Substitutions in an antibody Fv designed against NrdH

The target was the glutaredoxin-like protein NrdH from Bacilli.

Target sequence: MVTVFSKNNCMQCNMVKKWLADKAVQFKEINIDDEPQYIEQIKAMGFMAAPIIVKDEVSFSGFRPAELAKLV

Starting heavy chain (HC) and light chain (LC), each numbered sequentially: VH: QVQLQQPGAELVKPGASVKLSCKASGYTFTEGVMNWVKQRPGQGLEWIGNVFPNDDDTNYNEKFKNKATLTVDTSSSTAYMQLSSLTSDDSAFYYCVRSFSTGSIYWGQGTLVTVSA VL: EIVMTQAAPSVPVTPGESVSISCRSSKSVEKVFGQRLLNWFLQRPGQSPQLLIYRLSNRASGVPDRFSGSGSETAFTLRTSRVEAEDVGVYYCMQIHSLKWTFGSGTKLELK

Folding the sequences together gives this model.
């Protein structure tokens, strides 16, 4: 299961969600403005900005098609 | 390529303050977390704290929160650590250490601080 | 309070042998996005530390494949096969918990 950590008014978050939807990849969205309890673990991994994309042990930030392609 | 430029040495008097610099290059400064680590000569490593340059969130080892003040200047890609009320126990190497979301961790060469009357 | 213990302060080795260096944590090492936040560093004489292993078992760029990391929640092992002269130095484990770093006490690898 792919998880996308997003926030409000985030262009790259929308690009990631659209990319995954266009490829028929199911994903769970967690908006960190609504659920700020996730912010500490995101920062513990050294991530600076949404979106953060996680599947199993793979994680990366931003709209990165090469990394997204590995999730299909 | 990543570089963290630190001055080689600082000689300071007891009771004074010193501000150590760490100039970063070879990566986007606001994408890496800057950490600071103390090592007394011939001894182990102690984490002092870190700063997230994107939002200035700063985290300290409790042992050092009244000794060290961590700041960044994003316009110059430079991290700073100010050490206050120096004693001989503060004589050590001080490293800046950049961590990255990929798991990459890169160490500067360290600044040797010598506190001598 | 988290304590990281490396029980062996020094390990003498002969070139070509395999060696294991142990590290124990007083609390379960944090797991975030499937990754144990446990790292290993080597500090060669006169140098700053360098990253060897990150997030339990991943080799850093440029690190020879003779190095490997493994472990569980509180007990971790760095293993190097066919020890070379360049492997001499002090090995430190480190964990990240709630954004804070805690280093182990260090294990010095020495050639006989």
């Amino acid at each position: 299961m792919v998880t996308v950590f997003s926030k409000n008014n985030c262009m790259q978050c929308n690009m990631v969600k659209k990319w995954l939807a266009d490829k028929a990849v199911q994903f769970k969205e967690i908006n960190i403005d609504d659920e700020p309890q996730y912010i500490e673990q995101i920062k513990a991994m050294g991530f600076m900005a949404a979106p953060i994309i996680v599947k199993d042990e793979v994680s990366f930030s931003g709209f990165r098609p090469a990394e997204l392609a590995k999730l299909v | 390529q990543v570089q963290l430029q630190q001055p080689g040495a600082e000689l300071v008097k007891p009771g004074a303050s010193v501000k150590l610099s760490c100039k970063a290059s070879g990566y986007t400064f606001t994408e890496g977390v800057m950490n600071w680590v103390k090592q007394r000569p011939g001894q182990g490593l102690e984490w002092i704290g870190n700063v997230f340059p994107n939002d200035d969130d700063t985290n300290y080892n409790e042992k050092f929160k009244n000794k060290a003040t961590l700041t960044v200047d994003t316009s110059s890609s430079t991290a700073y650590m100010q050490l206050s009320s120096l004693t001989s126990d503060d004589s050590a190497f001080y490293y800046c250490v950049r961590s990255f979301s990929t798991g990459s961790i890169y160490w500067g060469q360290g600044t040797l601080v010598t506190v001598s009357a | 309070e988290i304590v990281m213990t490396q029980a062996a302060p020094s390990v003498p080795v002969t070139p070509g042998e395999s060696v294991s260096i142990s590290c124990r944590s007083s609390k379960s090492v944090e797991k975030v996005f499937g990754q144990r936040l446990l790292n290993w560093f080597l500090q060669r004489p006169g140098q700053s530390p360098q990253l060897l292993i990150y997030r339990l078992s991943n080799r850093a760029s440029g690190v020879p494949d003779r190095f490997s990391g493994s472990g569980s929640e509180t007990a971790f092992t760095l293993r190097t096969s066919r020890v070379e002269a360049e492997d001499v130095g002090v090995y430190y484990c480190m964990q990240i918990h709630s954004l804070k770093w805690t280093f182990g006490s260090g294990t010095k690898l020495e050639l006989k």

All structures and outcomes described here were predicted by computation, and none was measured experimentally.

Trial 1, HC T30Q + HC N54M + LC L37V + LC S98G, scored far below the starting design, which remained the reference. No reliable complex was predicted. HC N54 had hydrogen-bonded to the backbone of target M48, and LC S98 to target E40; neither new residue could supply those side-chain bonds. LC L37 had rested on target A44, while HC T30 only grazed target M48. Loss of the polar anchors was a plausible but unisolated cause.

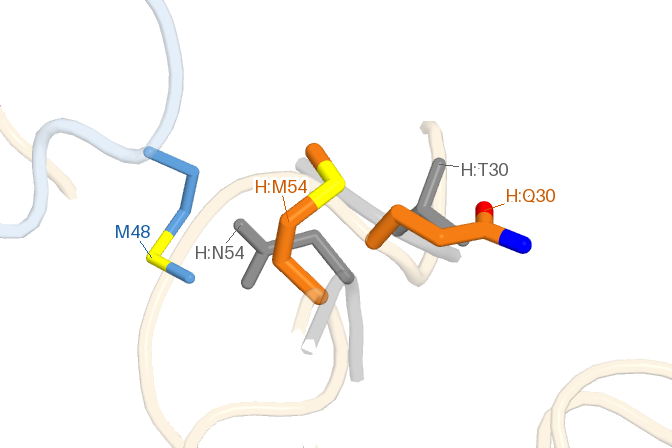
HC N54M and HC T30Q near target M48, with old side chains in gray, new ones in orange and target residues in blue. Each close-up shows one of several predicted models, with close polar atoms joined by dashes; the text follows the consensus of the predictions, so the two can differ.

In trial 2, HC F52L + LC L99K, predicted affinity fell sharply, and the binding mode became uncertain. HC F52 had packed against target K43 and M48, and LC L99 against target K43 and A44. The substitutions removed an aromatic face and introduced a positive charge near the target lysine, either of which could have been costly.

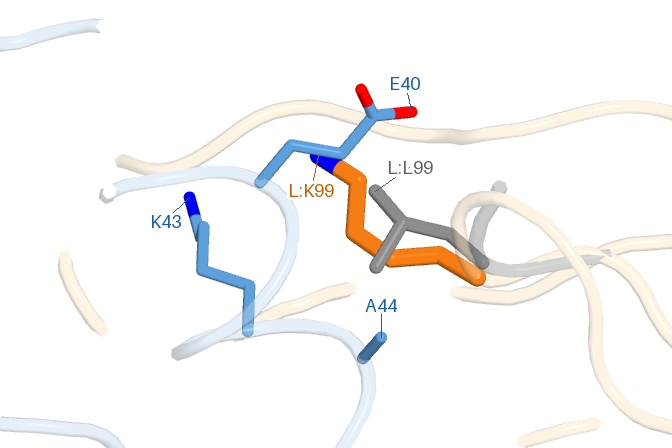
LC L99K beside target E40, K43 and A44, with the variant superimposed on the earlier pose.

Trial 3 combined HC F52Y + LC V32G and scored above the reference, replacing it. HC Y52 kept the ring contacts with target K43 and M48 and added a hydrogen bond to the K43 backbone, as its hydroxyl allowed. LC G32 gave up most of the valine's packing on target Q41 and M45. Next door, LC F33 gained a backbone hydrogen bond to target Q41 and reached target I52 and S59. LC Q35 lost contact with target M45, and LC S98 its bond to target E40. The tyrosine bond was an appealing explanation, although the flexibility of glycine could also have contributed.

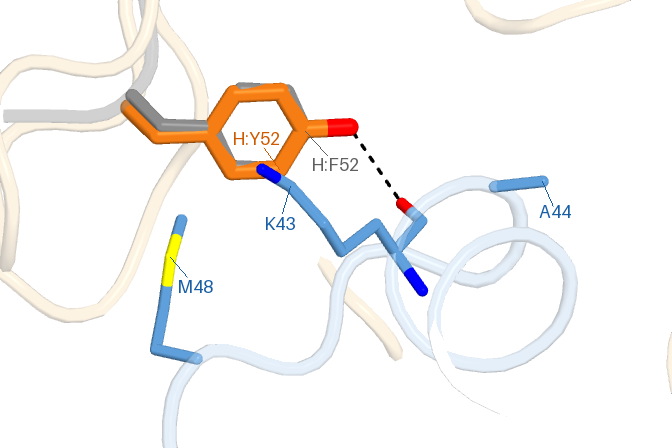
HC F52Y with target K43, A44 and M48.

With LC E30R in trial 4, predicted affinity dropped steeply. Neither the glutamate nor the arginine touched the target consistently, so the contacts did not explain why this charge reversal in CDR-L1 mattered.

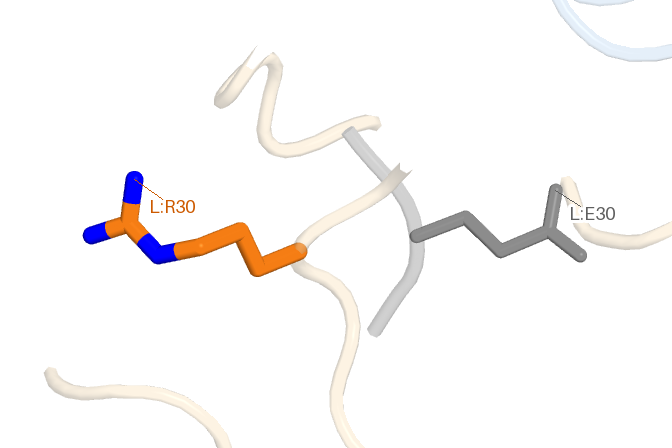
LC E30R, with the earlier binder superimposed on the new pose and no target residue near enough to draw.

LC I96E, in trial 5, scored far below the reference and gave no dependable pose. The isoleucine, in CDR-L3, had only brushed target A44. A carboxylate may have been poorly accommodated beside that nonpolar residue in this background.

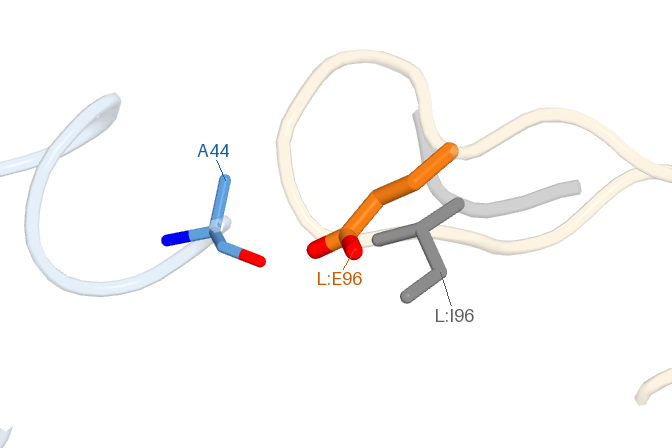
LC I96E next to target A44.

Trial 6 introduced HC G32A + HC Y52F + HC N54Y + LC V29A, and predicted affinity fell heavily. The complex could not be placed with confidence. HC Y52 and HC N54 had bonded to the backbone at target K43 and M48, respectively, so both anchors were altered at once. HC G32 had lain at the fringe of target M48, and LC V29 had made no lasting contact. Their shares of the loss were unknown.

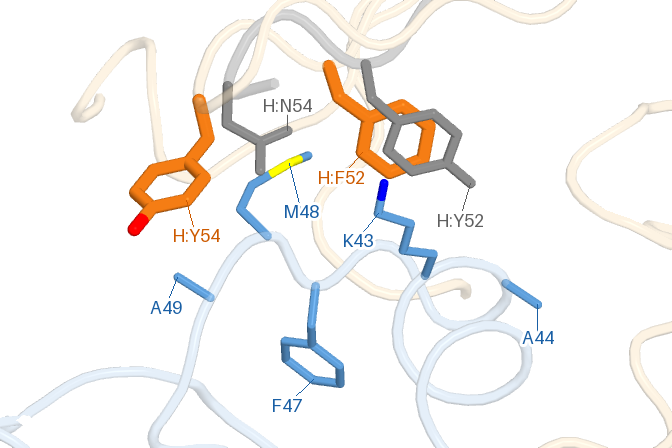
HC Y52F and HC N54Y with target K43, A44, F47, M48 and A49.

HC S99F alone, in trial 7, scored below the reference. The serine in CDR-H3 had made no stable contact, whereas the phenylalanine lay against target A44, M45 and G46. However, LC R55 lost its hydrogen bond to the backbone of target M45, and LC E30 came close to the similarly charged target E40. In this setting, the added packing apparently did not offset those changes.

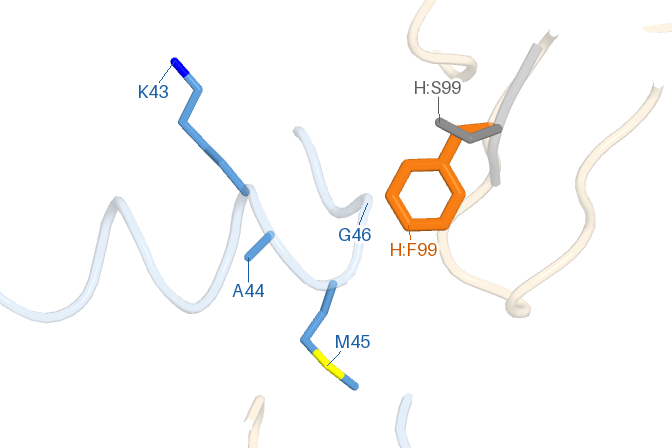
HC S99F with target K43, A44, M45 and G46.

For trial 8, HC G32L + HC Y52F + LC K31Y + LC F33Y, the score lay far below that of the reference, with no well-defined complex. LC F33 had occupied a largely hydrophobic patch including target F5, I42, M45, F47, I52 and V54, where a hydroxyl might have been hard to bury. The hydroxyl of HC Y52 was also removed. HC G32 and LC K31, marginal neighbors of target M48 and Q41, both became bulkier and might have caused crowding.

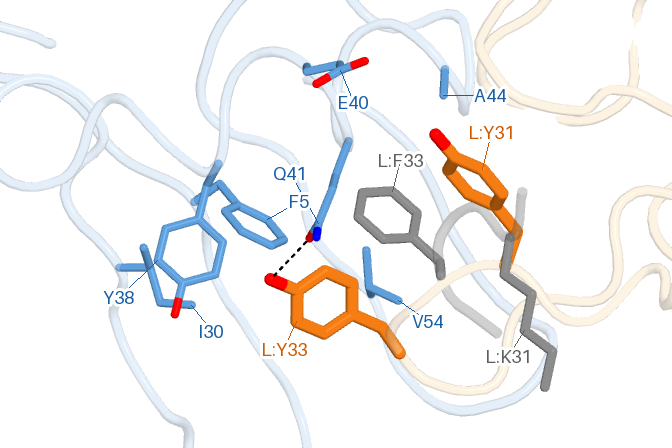
LC F33Y and LC K31Y near target F5, Y38, E40, Q41, A44 and V54.

Predicted affinity rose with HC M34S in trial 9, and this variant became the reference. Neither residue at this CDR-H1 position made steady contact with the target. HC D57 gained packing against target K43, while LC E30 approached target E40, an unfavorable pairing. The benefit was presumably indirect, perhaps through the positioning of nearby loops.

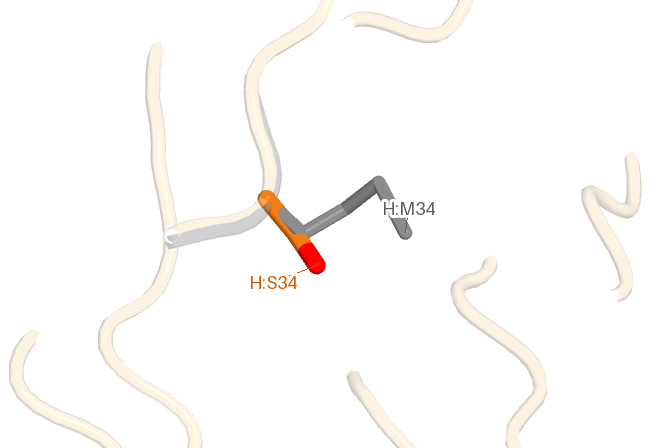
HC M34S, with no target residue near enough to draw.

Trial 10, HC T30L, scored level with the reference and was not retained. Both side chains merely grazed target M48, so the extra hydrophobic surface probably had little to pack against.

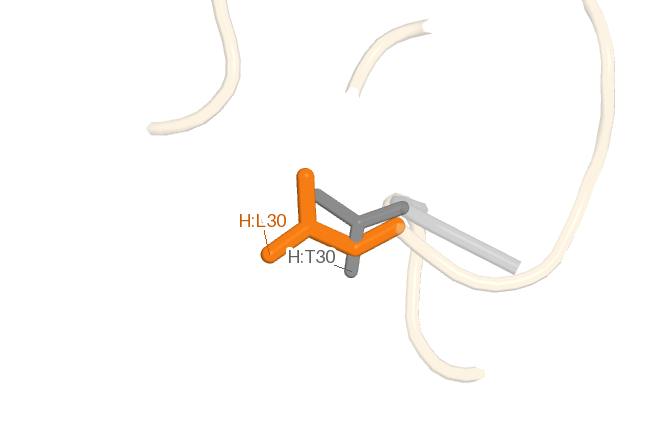
HC T30L, with no target residue within drawing distance.

In trial 11, HC S99F + LC G32V + LC Q35N + LC I96E scored above the reference and was carried forward. HC F99 again covered target A44, M45 and G46, and the restored LC V32 packed on target Q41 and M45. Where LC Q35 had leaned on target E57, the shorter asparagine bonded to its backbone and touched target M45. LC E96 made closer contact with target A44 than the isoleucine had. HC D57 lost its packing on target K43, and LC F33 lost both its bond to target Q41 and its contact with target F47.

HC S99F and LC I96E had each lowered predicted affinity alone, so their effects evidently depended on the surrounding sequence, which now included HC S34. Unlike in trial 7, the bond from LC R55 to target M45 survived. No single substitution could be credited.

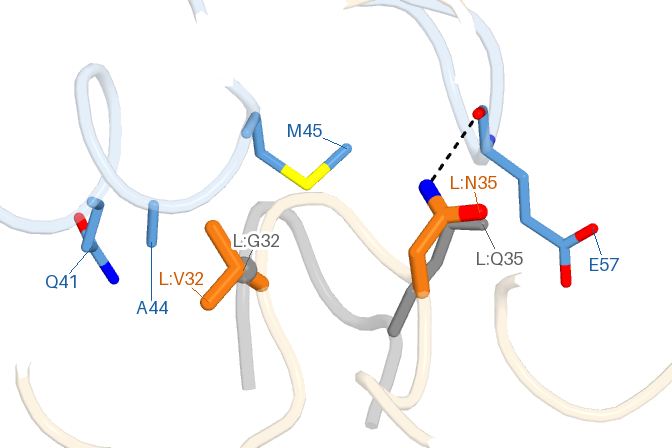
LC Q35N and LC G32V with target Q41, A44, M45 and E57.

HC E31D left predicted affinity essentially unchanged in trial 12, and the reference was kept. The substitution shortened the side chain but preserved its charge, at a position that had only glancing contact with target M48 before and after.

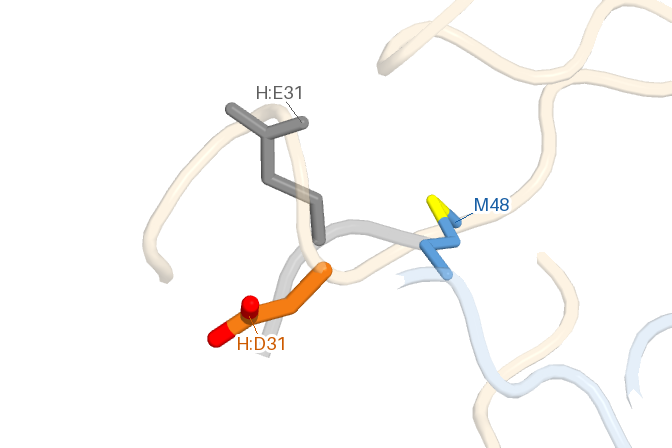
HC E31D near target M48.

Trial 13, HC V33L + HC Y52L + HC F99I + LC L37Q, scored far below the reference and yielded no trustworthy pose. HC V33 had packed on target M48, HC Y52 had packed on and bonded to target K43, and HC F99 had covered target A44 to G46. LC L37 had only skimmed target A44 and M45. Branched aliphatic groups may have been poor replacements for the flat rings, but the individual effects were not separated.

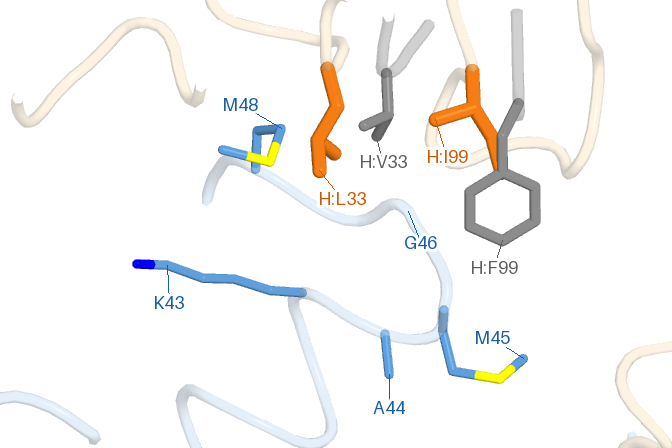
HC F99I and HC V33L with target K43, A44, M45, G46 and M48.

Predicted affinity fell with HC P53Y + LC G34R in trial 14. The tyrosine packed on target M48 as the proline had. The arginine formed a salt bridge with target D56, which the glycine had scarcely reached, and LC V32 and LC L37 gained contact with target A44. As in trial 7, though, LC R55 lost its bond to the target M45 backbone. That loss, or replacing the proline and glycine that may have shaped these loops, could have outweighed an exposed salt bridge.

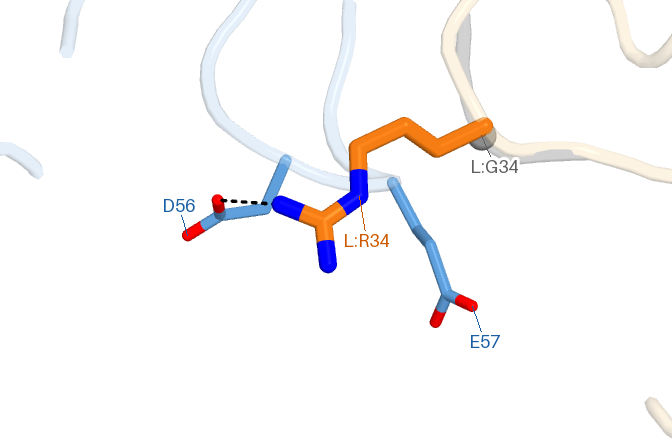
LC G34R with target D56 and E57.

Trial 15, HC F99W + HC F100S + LC F33Q + LC L37S, scored far below the reference, and no convincing complex emerged. LC F33 had packed against target F5, Q41, I42, M45 and V54, a mostly nonpolar site seemingly ill suited to glutamine. Tryptophan enlarged the ring that had lain over target A44 to G46, and serines replaced HC F100 and LC L37 at the edge of target M45. Any of these could have contributed.

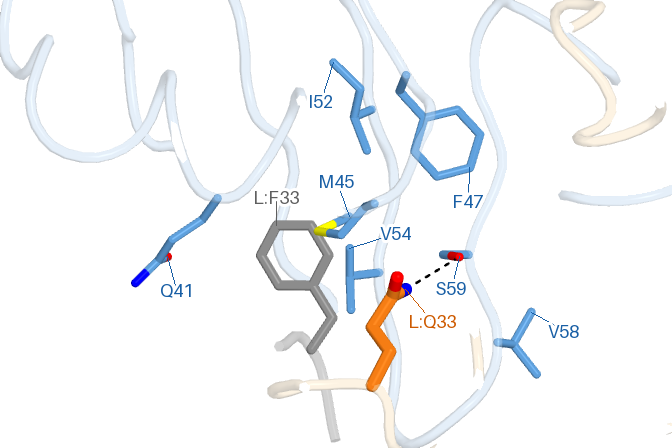
LC F33Q with target Q41, M45, F47, I52, V54, V58 and S59.

The best design was that of trial 11, which scored far above the start and had a confidently predicted interface. It carried HC M34S + HC F52Y + HC S99F + LC Q35N + LC I96E, with LC position 32 back to valine.

Final sequences: VH: QVQLQQPGAELVKPGASVKLSCKASGYTFTEGVSNWVKQRPGQGLEWIGNVYPNDDDTNYNEKFKNKATLTVDTSSSTAYMQLSSLTSDDSAFYYCVRFFSTGSIYWGQGTLVTVSA VL: EIVMTQAAPSVPVTPGESVSISCRSSKSVEKVFGNRLLNWFLQRPGQSPQLLIYRLSNRASGVPDRFSGSGSETAFTLRTSRVEAEDVGVYYCMQEHSLKWTFGSGTKLELK

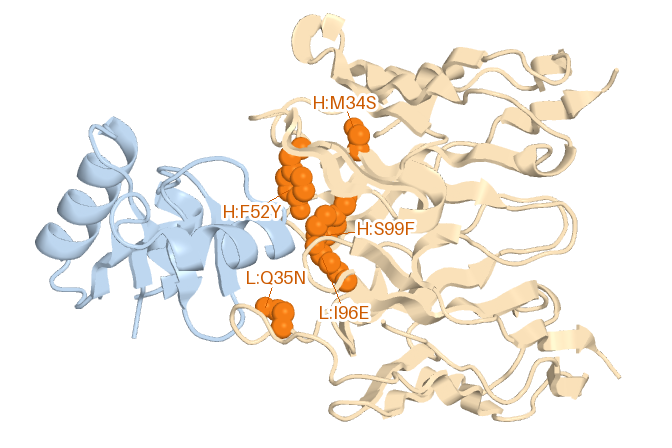
The final complex, with the target in pale blue, the binder in pale orange and side chains differing from the start as orange spheres.

Overall, the predictions favored a binder that covered the target helix from E40 to M45 and the following loop to M48. Nonpolar packing came from LC F33 in the hydrophobic patch, LC V32 on target Q41 and M45, LC L99 on target E40, K43 and A44, and HC V33 and HC P53 on target M48. A phenylalanine at HC 99 suited target A44 to G46, but only in combination with other substitutions. The favored polar groups were hydrogen-bond partners for the target backbone: HC Y52 at K43, HC N54 at M48, LC R55 at M45 and LC N35 at E57. The acidic HC D55 and HC D57 paired with target K43. Outside the direct contacts, serine was preferred to methionine at HC 34, whereas the changes tried singly at HC 30 and HC 31 made little difference.

The predictions disfavored arginine at LC 30 and combinations that replaced HC N54, removed the ring at HC 52, made LC 33 more polar or put lysine at LC 99. Added contacts were also not favored when they came at the expense of the bond between LC R55 and the target M45 backbone.